The target is a helicase-associated domain-containing protein from Arthrobacter.

Target sequence: MVDEATRTRARRADLSWKRHLEDLAAFHAHYGRTPSSIRPVNAGEERLARWWHRQLVAAGRQLLTAEQACLLDNLFSPNAMDDLAAC

Starting binder: DDDDDDDEEELAIWRMMQRAMDKEREKMVAEAIEAAKKSSSASAAAISALIAEILRRIDRRMYRYYVRYNKLRA

Modelled complex:
């Protein structure tokens, strides 16, 4: 049995995940690369790089939802924002 | 779980790949610029579009490689 608190946490987690993906897409559009922790332009890039790394690990271990995996796969398409909406 | 981003061995491997990708980006961009200079007919917009496509392909390849690397380790 799933209660309301559990559903609310799941929805908030999904919204947080999608916000990070939007930040990643914006970073990639602006800089032409994924965020890196080697020479980050600021602490925001470093935090985003760690989040991105966690998503890559999770994707390899099949821990992402089908929607999340689709959104990541489309990140690097020529029409990334349009393709993200198609998922 | 919560400690995935604190795994120092995984981060070291990831950072090594990031450094290699930085070097590859620098090389491929320089080669594209040199090829465009030889063309003499390439516009600044065409050169920028080529560079953007090269960078996107490098990022996609690294993404697919690292995801597969982690799948094989799982």
């Amino acid at each position: 049995m799933v209660d309301e608190a559990t559903r609310t946490r799941a929805r908030r987690a999904d919204l947080s995940w999608k916000r990070h993906l939007e930040d990643l897409a914006a970073f990639h559009a602006h800089y032409g690369r994924t965020p890196s922790s080697i020479r980050p332009v600021n602490a925001g890039e470093e935090r985003l790089a760690r989040w991105w790394h966690r998503q890559l690990v999770a994707a390899g271990r099949q821990l992402l939802t089908a929607e999340q995996a689709c959104l990541l796969d489309n990140l690097f398409s020529p029409n990334a924002m349009d393709d993200l909406a198609a998922c | 779980d919560d400690d995935d981003d604190d795994d120092e061995e995984e981060l070291a491997i990831w950072r090594m790949m990031q450094r290699a990708m930085d070097k590859e980006r620098e090389k491929m961009v320089a080669e594209a610029i040199e090829a465009a200079k030889k063309s003499s007919s390439a516009s600044a917009a065409a050169i920028s579009a080529l560079i953007a496509e090269i960078l996107r392909r490098i990022d996609r390849r690294m993404y697919r490689y690292y995801v597969r690397y982690n799948k094989l380790r799982a």

Every structure and effect on binding here is a computed estimate, and none has been measured.

Problem: Binder Asp59, in the second helix, hydrogen-bonds to target His28 and lies against Arg33, Thr34 and Phe76. Could you tell me whether p.Asp59Gln improves affinity?

Solution: No, predicted affinity drops sharply. The mutant cannot be placed reliably on the target, perhaps because the longer side chain fits poorly. The starting design remains the reference, our best so far.

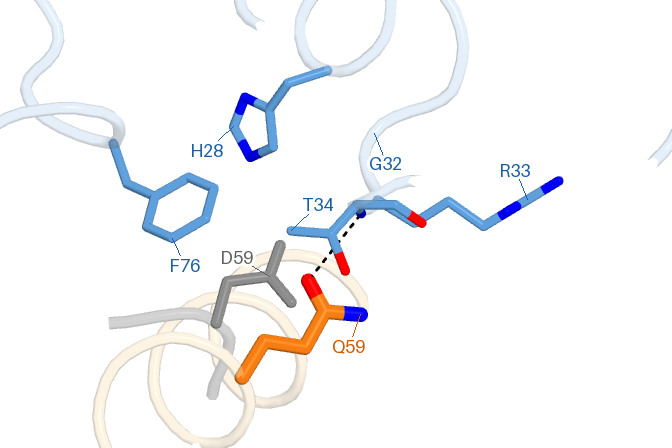
p.Asp59Gln near target His28, Thr34 and Phe76, with the old side chain gray, the new one orange and target residues blue. These views use one predicted model apiece and draw its polar contacts as dashes; only those that persist from model to model count as bonds in the text.

Problem: Binder Leu11, in the first helix, only grazes target His53. Is p.Leu11Phe positive, negative or null for affinity?

Solution: Positive, the prediction says, and this mutant becomes the reference. Phe11 meets target Ser37, Arg50 and His53, probably filling space that leucine leaves open. Binder Glu8 also gains a salt bridge to Arg50.

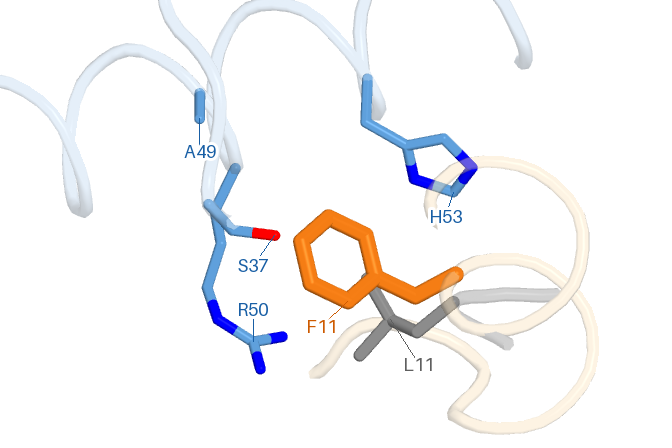
p.Leu11Phe beside target Ser37, Arg50 and His53.

Problem: Binder Arg15 rests on Ile38 in a target loop. Can p.Arg15Gln be regarded as beneficial for binding?

Solution: No, it is predicted to be detrimental and is not kept. Gln15 holds on to Ile38 and adds a hydrogen bond to target Ser37, so the contacts do not explain the loss.

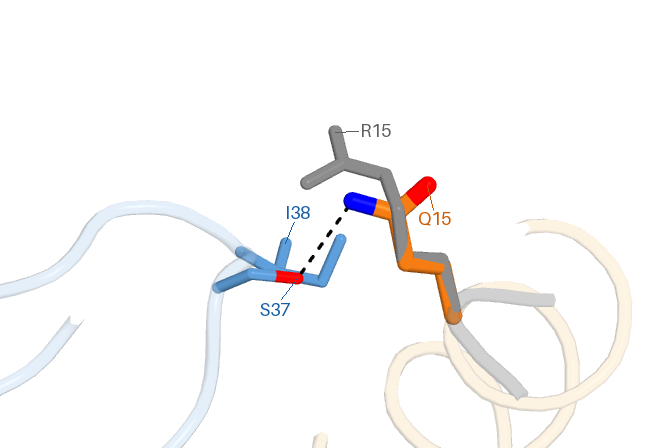
p.Arg15Gln beside target Ser37 and Ile38.

Problem: In the reference, Asp59 bonds to target His28 and touches Phe76. Imagine a mutant differing only by p.Asp59Asn. How would its affinity compare?

Solution: Far lower, as modelled. Asn59 preserves the His28 bond and adds one to the backbone of target Gly32, while binder Val67 loses target Leu56. These shifts offer no clear cause for so large a drop.

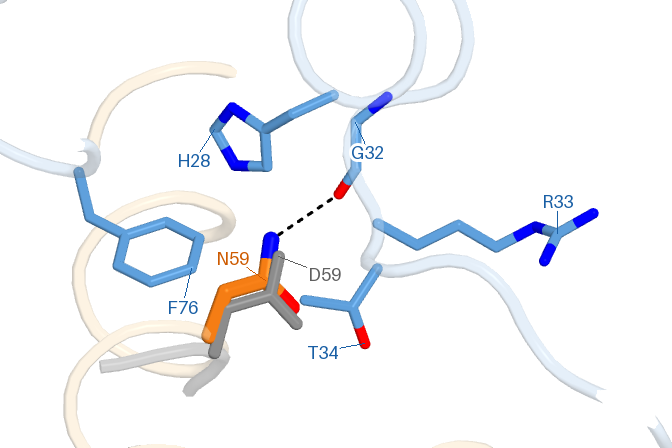
p.Asp59Asn near target His28, Gly32 and Phe76.

Problem: Binder Asp6 pairs with target Arg54, Phe11 covers target Ser37, Arg50 and His53, and Arg60 touches target Phe76. Would p.Asp6Glu/p.Phe11Arg/p.Arg60Met mature affinity?

Solution: No, it badly erodes predicted affinity. Met60 still reaches Phe76, but Glu6 and Arg11 make no lasting contact, and binder Glu8 loses its salt bridge. Placing arginine near target Arg50 may be unfavorable, though no substitution is isolated.

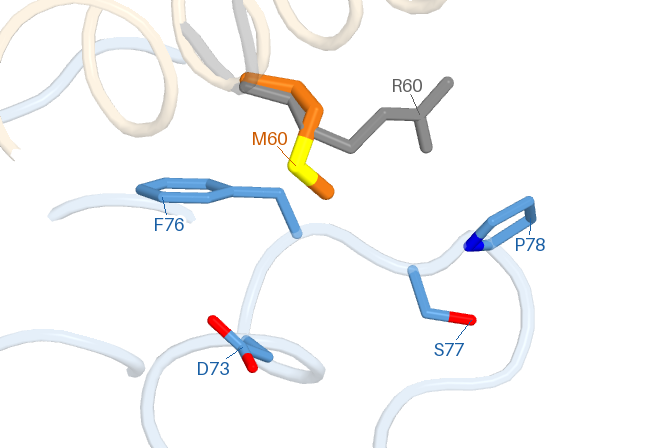
p.Arg60Met near target Phe76, Ser77 and Pro78.

Problem: Besides Phe11 at its patch around target His53, binder Val67 touches target Leu56 and Ala59, and Asn70 touches target Val57. Does p.Phe11His/p.Val67Phe/p.Asn70Phe improve affinity?

Solution: No, computed affinity falls steeply, and no dependable binding arrangement emerges. The added rings may crowd the target helix, or histidine may be too polar to replace Phe11.

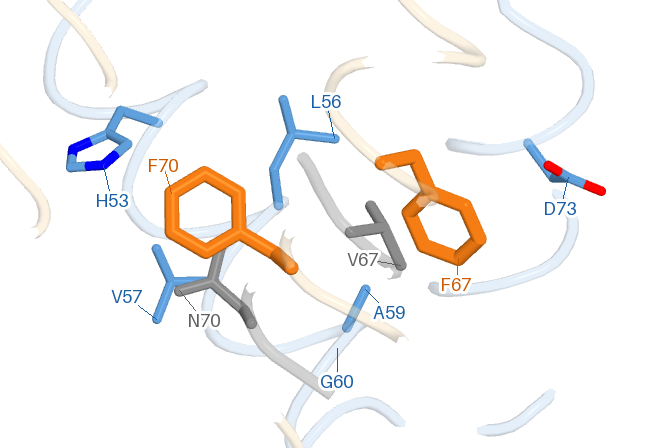
p.Val67Phe and p.Asn70Phe facing target Leu56, Val57, Ala59 and Gly60.

Problem: Binder Glu10 pairs with target Arg61, Trp14 lies on target His53 and Leu56, and Arg56 contacts target Phe76, Ser77 and Pro78. How would you rate p.Glu10Asp/p.Trp14Arg/p.Arg56Phe: positive, negative or null?

Solution: Strongly negative, by prediction, with the binder's position left uncertain. Exchanging an aromatic ring for a charge at 14 is a plausible cause, as is the shorter reach of Asp10.

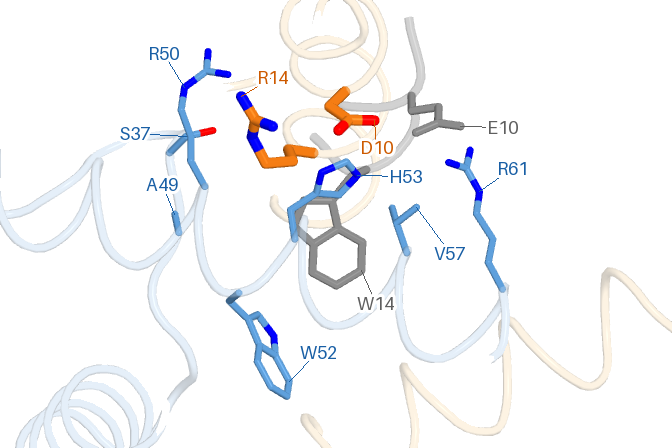
p.Glu10Asp and p.Trp14Arg, laid onto the reference's pose, near target Trp52, His53 and Arg61.

Problem: Consider binder Asp59, with its contacts to target His28 and Phe76. Is p.Asp59Gly beneficial for engaging the target?

Solution: No, it is predicted to be highly detrimental. Gly59 scarcely reaches the target, and binder Arg60 loses Phe76. Glycine has no side chain and favors flexibility, so it may loosen this helix.

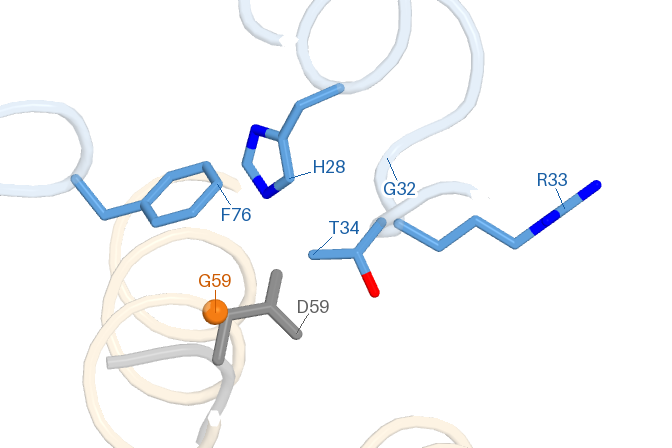
p.Asp59Gly near target His28, Thr34 and Phe76.

Problem: Binder Asp6 pairs with target Arg54, Asp59 bonds to target His28, and Lys71 touches target Gly60. How would p.Asp6Gly/p.Asp59Asn/p.Lys71Ala compare with the reference?

Solution: Much lower affinity is expected. Ala71 keeps its contact and Asn59 its hydrogen bond, but Gly6 gives up the salt bridge. Asn59 is costly alone and could account for this result.

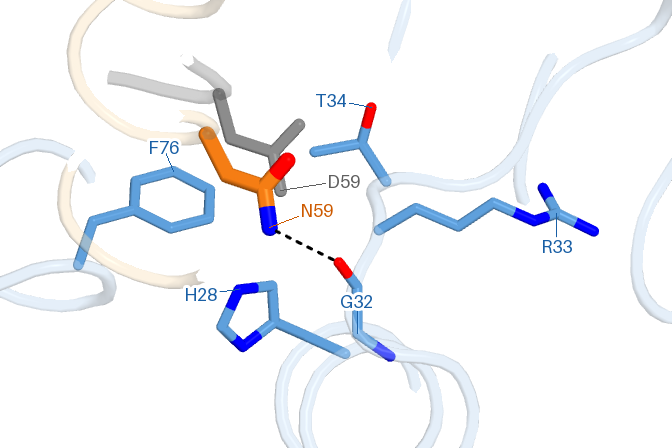
p.Asp59Asn near target His28, Gly32 and Phe76.

Problem: Binder Asn70, late in the second helix, sits against target Val57. Would p.Asn70Ile count as affinity-maturing?

Solution: Yes, it matures predicted affinity, giving a new reference. Ile70 covers both Val57 and Gly60, a nonpolar surface that likely suits a hydrocarbon better than an amide. Binder Arg73 also no longer sits near the like-charged target Arg61.

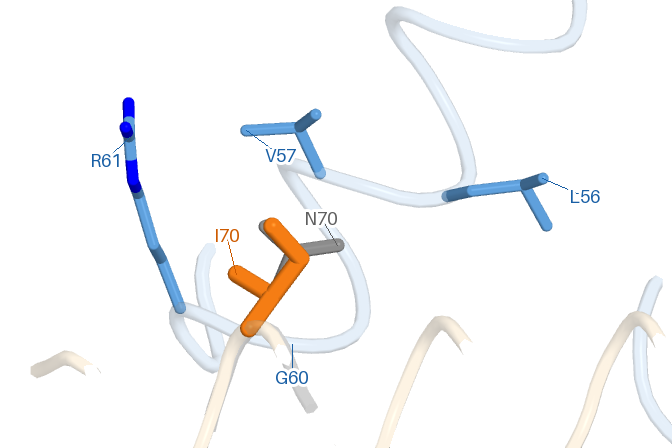
p.Asn70Ile beside target Val57 and Gly60.

Problem: Binder Arg61 has no stable partner, and Met62 brushes target Thr34. Tyr63 lies among target Trp52, Leu56, Leu72 and Phe76, bonding to Asp73. Can you say whether p.Arg61Ser/p.Met62Phe/p.Tyr63Gln improves affinity?

Solution: Yes, modelled affinity improves, and all three substitutions enter the reference. Ser61 stays out of contact, Phe62 meets Trp52, and Gln63 hydrogen-bonds to Trp52 and the Leu72 backbone. Aromatic packing and well-placed polar bonds may both help, but the credit cannot be divided.

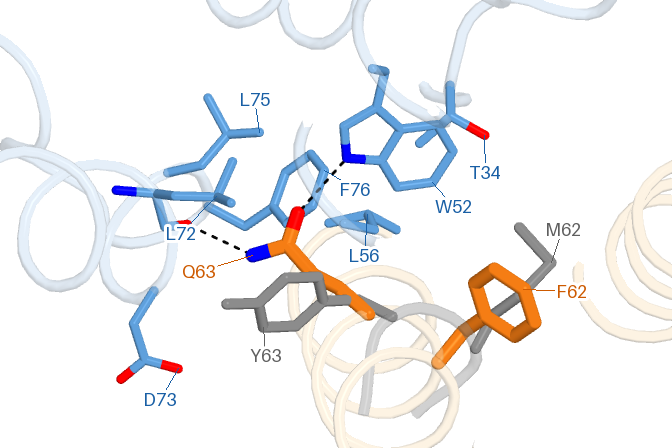
p.Met62Phe and p.Tyr63Gln near target Trp52, Leu56, Leu72 and Phe76.

Problem: Binder Val67 nestles against target Leu56 and Ala59. Would you rate p.Val67His positive, negative or null?

Solution: Very negative, according to the prediction. His67 bonds to the Ala59 backbone and touches target Gly60, but abandons Leu56. This spot seems to prefer a compact, nonpolar side chain.

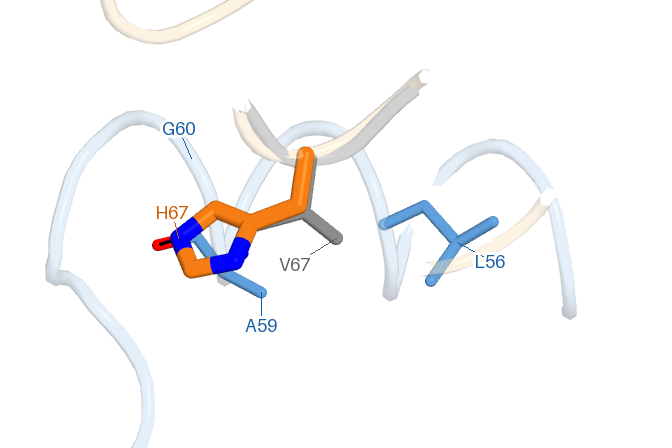
p.Val67His beside target Leu56, Ala59 and Gly60.

Problem: Binder Gln63 bonds to target Trp52 and Leu72, and Tyr66 to target His53, while Val67 and Lys71 touch the target helix from Leu56 to Gly60. Can p.Gln63Arg/p.Tyr66Ala/p.Val67Trp/p.Lys71Tyr be considered beneficial?

Solution: No, it is computed to be severely detrimental, and the complex cannot be modelled with confidence. Bulk at 67 is again a suspect, as are the loss of the Tyr66 ring and the new charge at 63.

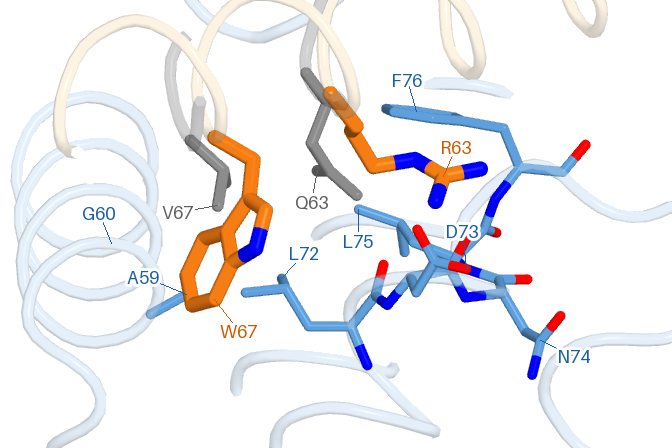
p.Gln63Arg and p.Val67Trp, laid onto the reference's pose, near target Ala59, Leu72 and Phe76.

Problem: Binder Trp14 covers target Trp52, His53 and Leu56. Arg15 touches target Ile38, which Gln18 only skims, and Asp59 contacts target His28, Thr34 and Phe76. How would p.Trp14Phe/p.Arg15Gln/p.Gln18Glu/p.Asp59Ala compare with the reference?

Solution: Predicted affinity is higher, so this mutant takes over. Phe14 retains Trp52 and His53, and Ala59 retains only Phe76. Gln15 and Glu18 both bond to the side chain and backbone of target Ser37, possibly anchoring that loop. Gln15 hurts on its own earlier, as do the other replacements of Asp59, so context may matter, and the gain belongs to the set.

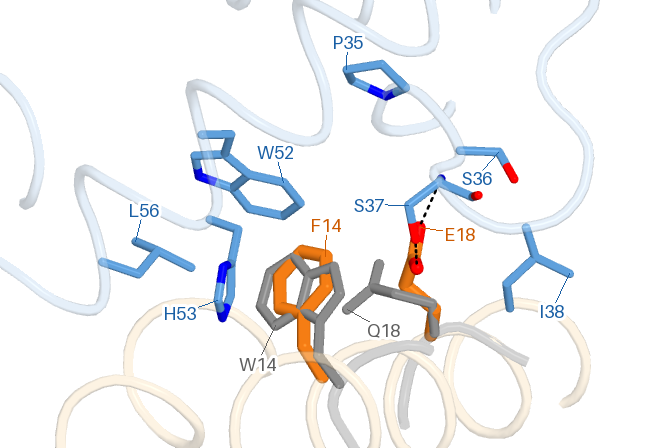
p.Trp14Phe and p.Gln18Glu near target Ser37, Ile38, Trp52 and His53.

Problem: Binder Phe14 lies on target Trp52 and His53, Gln15 bonds to target Ser37, and Ile70 covers target Val57 and Gly60. Is p.Phe14Ser/p.Gln15Tyr/p.Ile70Gln an affinity-maturing change?

Solution: No, expected affinity erodes greatly, and no trustworthy placement is found. Making both 14 and 70 polar probably sacrifices hydrophobic packing, and Tyr15 may also disturb the loop contacts.

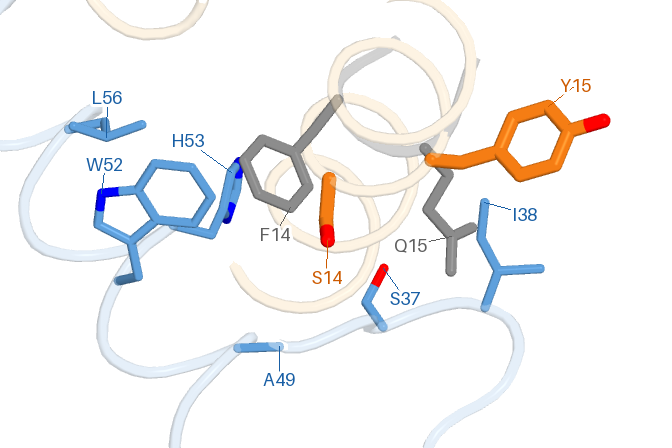
p.Phe14Ser and p.Gln15Tyr, laid onto the reference's pose, near target Ser37, Trp52 and His53.

Problem: Binder Arg19 touches target Ile38, Lys38 has no regular partner, and Tyr66 bonds to target His53 while resting on Leu56. Could you tell me whether p.Arg19Glu/p.Lys38Ser/p.Tyr66Phe improves affinity?

Solution: No, predicted affinity is about steady, and the reference stands. Glu19 gains a salt bridge to target Arg39, and Ser38 remains uninvolved. Phe66 loses the hydrogen bond but reaches target Val57. Gains and losses may cancel.

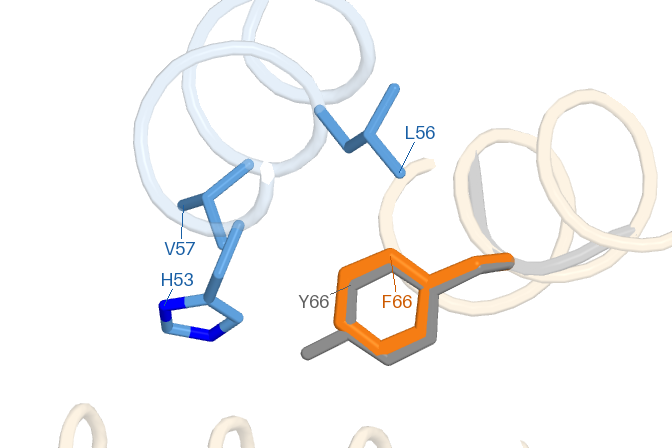
p.Tyr66Phe beside target His53, Leu56 and Val57.

Problem: Binder Phe14 contacts target Trp52 and His53, and Lys71 touches target Gly60. Arg56 and Arg60 lie on target Phe76, with Arg60 bonding to its backbone. Is p.Phe14Met/p.Arg56Asn/p.Arg60Tyr/p.Lys71Gln positive, negative or null?

Solution: Negative, as computed. Met14 loses Trp52, Asn56 hardly reaches Phe76, and Tyr60 touches Phe76 and Ser77 without the bond. Gln71 keeps Gly60. Poorer coverage of the target's aromatic residues may be responsible.

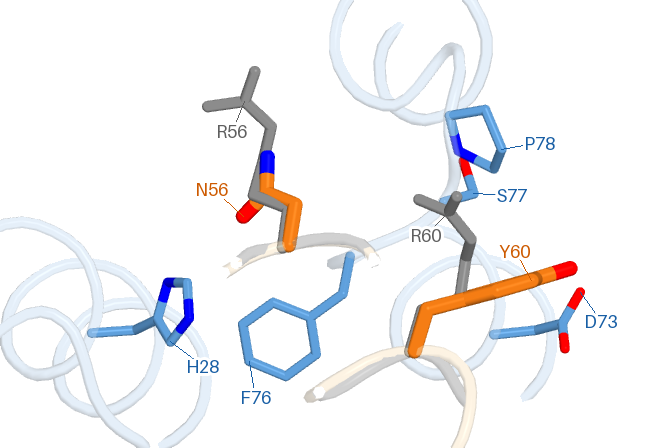
p.Arg56Asn and p.Arg60Tyr near target Phe76, Ser77 and Pro78.

The best design carries p.Leu11Phe/p.Trp14Phe/p.Arg15Gln/p.Gln18Glu/p.Asp59Ala/p.Arg61Ser/p.Met62Phe/p.Tyr63Gln/p.Asn70Ile. It is predicted to bind far better than the start, with a confidently modelled interface.

Final binder: DDDDDDDEEEFAIFQMMERAMDKEREKMVAEAIEAAKKSSSASAAAISALIAEILRRIARSFQRYYVRYIKLRA

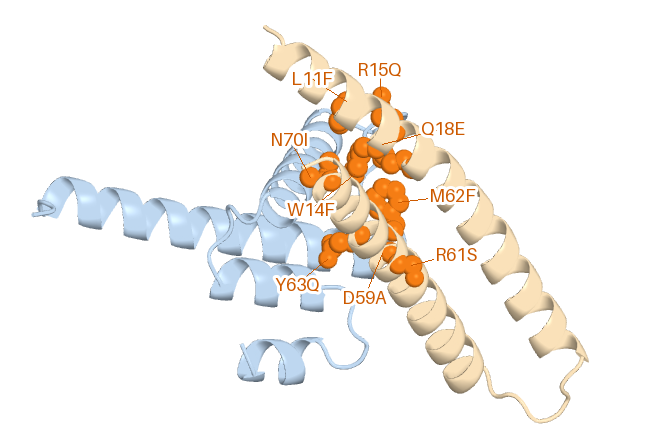
The final complex, with the target pale blue, the binder pale orange and side chains that differ from the start as orange spheres.

The predictions favor aromatic rings at binder positions 11, 14, 62 and 66, around target Arg50, Trp52 and His53, and aliphatic Val67 and Ile70 along the target helix from Leu56 to Gly60. Phe11 and Ile70 have the clearest support, since each helps alone. As parts of combinations, Gln15 and Glu18 suit target Ser37, and Gln63 suits target Trp52 and Leu72. Binder Arg56, Ala59 and Arg60 cover target Phe76. Complementary charges complete the interface, with binder Asp7 and Glu10 at target Arg61, Asp22 at target Arg39, and Arg64 at target Asp73.

The predictions disfavor Gln, Asn or Gly at binder position 59 and large rings at 67, along with combinations that make 11 or 14 polar. An added hydrogen bond is not enough to recommend a substitution, because several mutants gain one and still lose predicted affinity.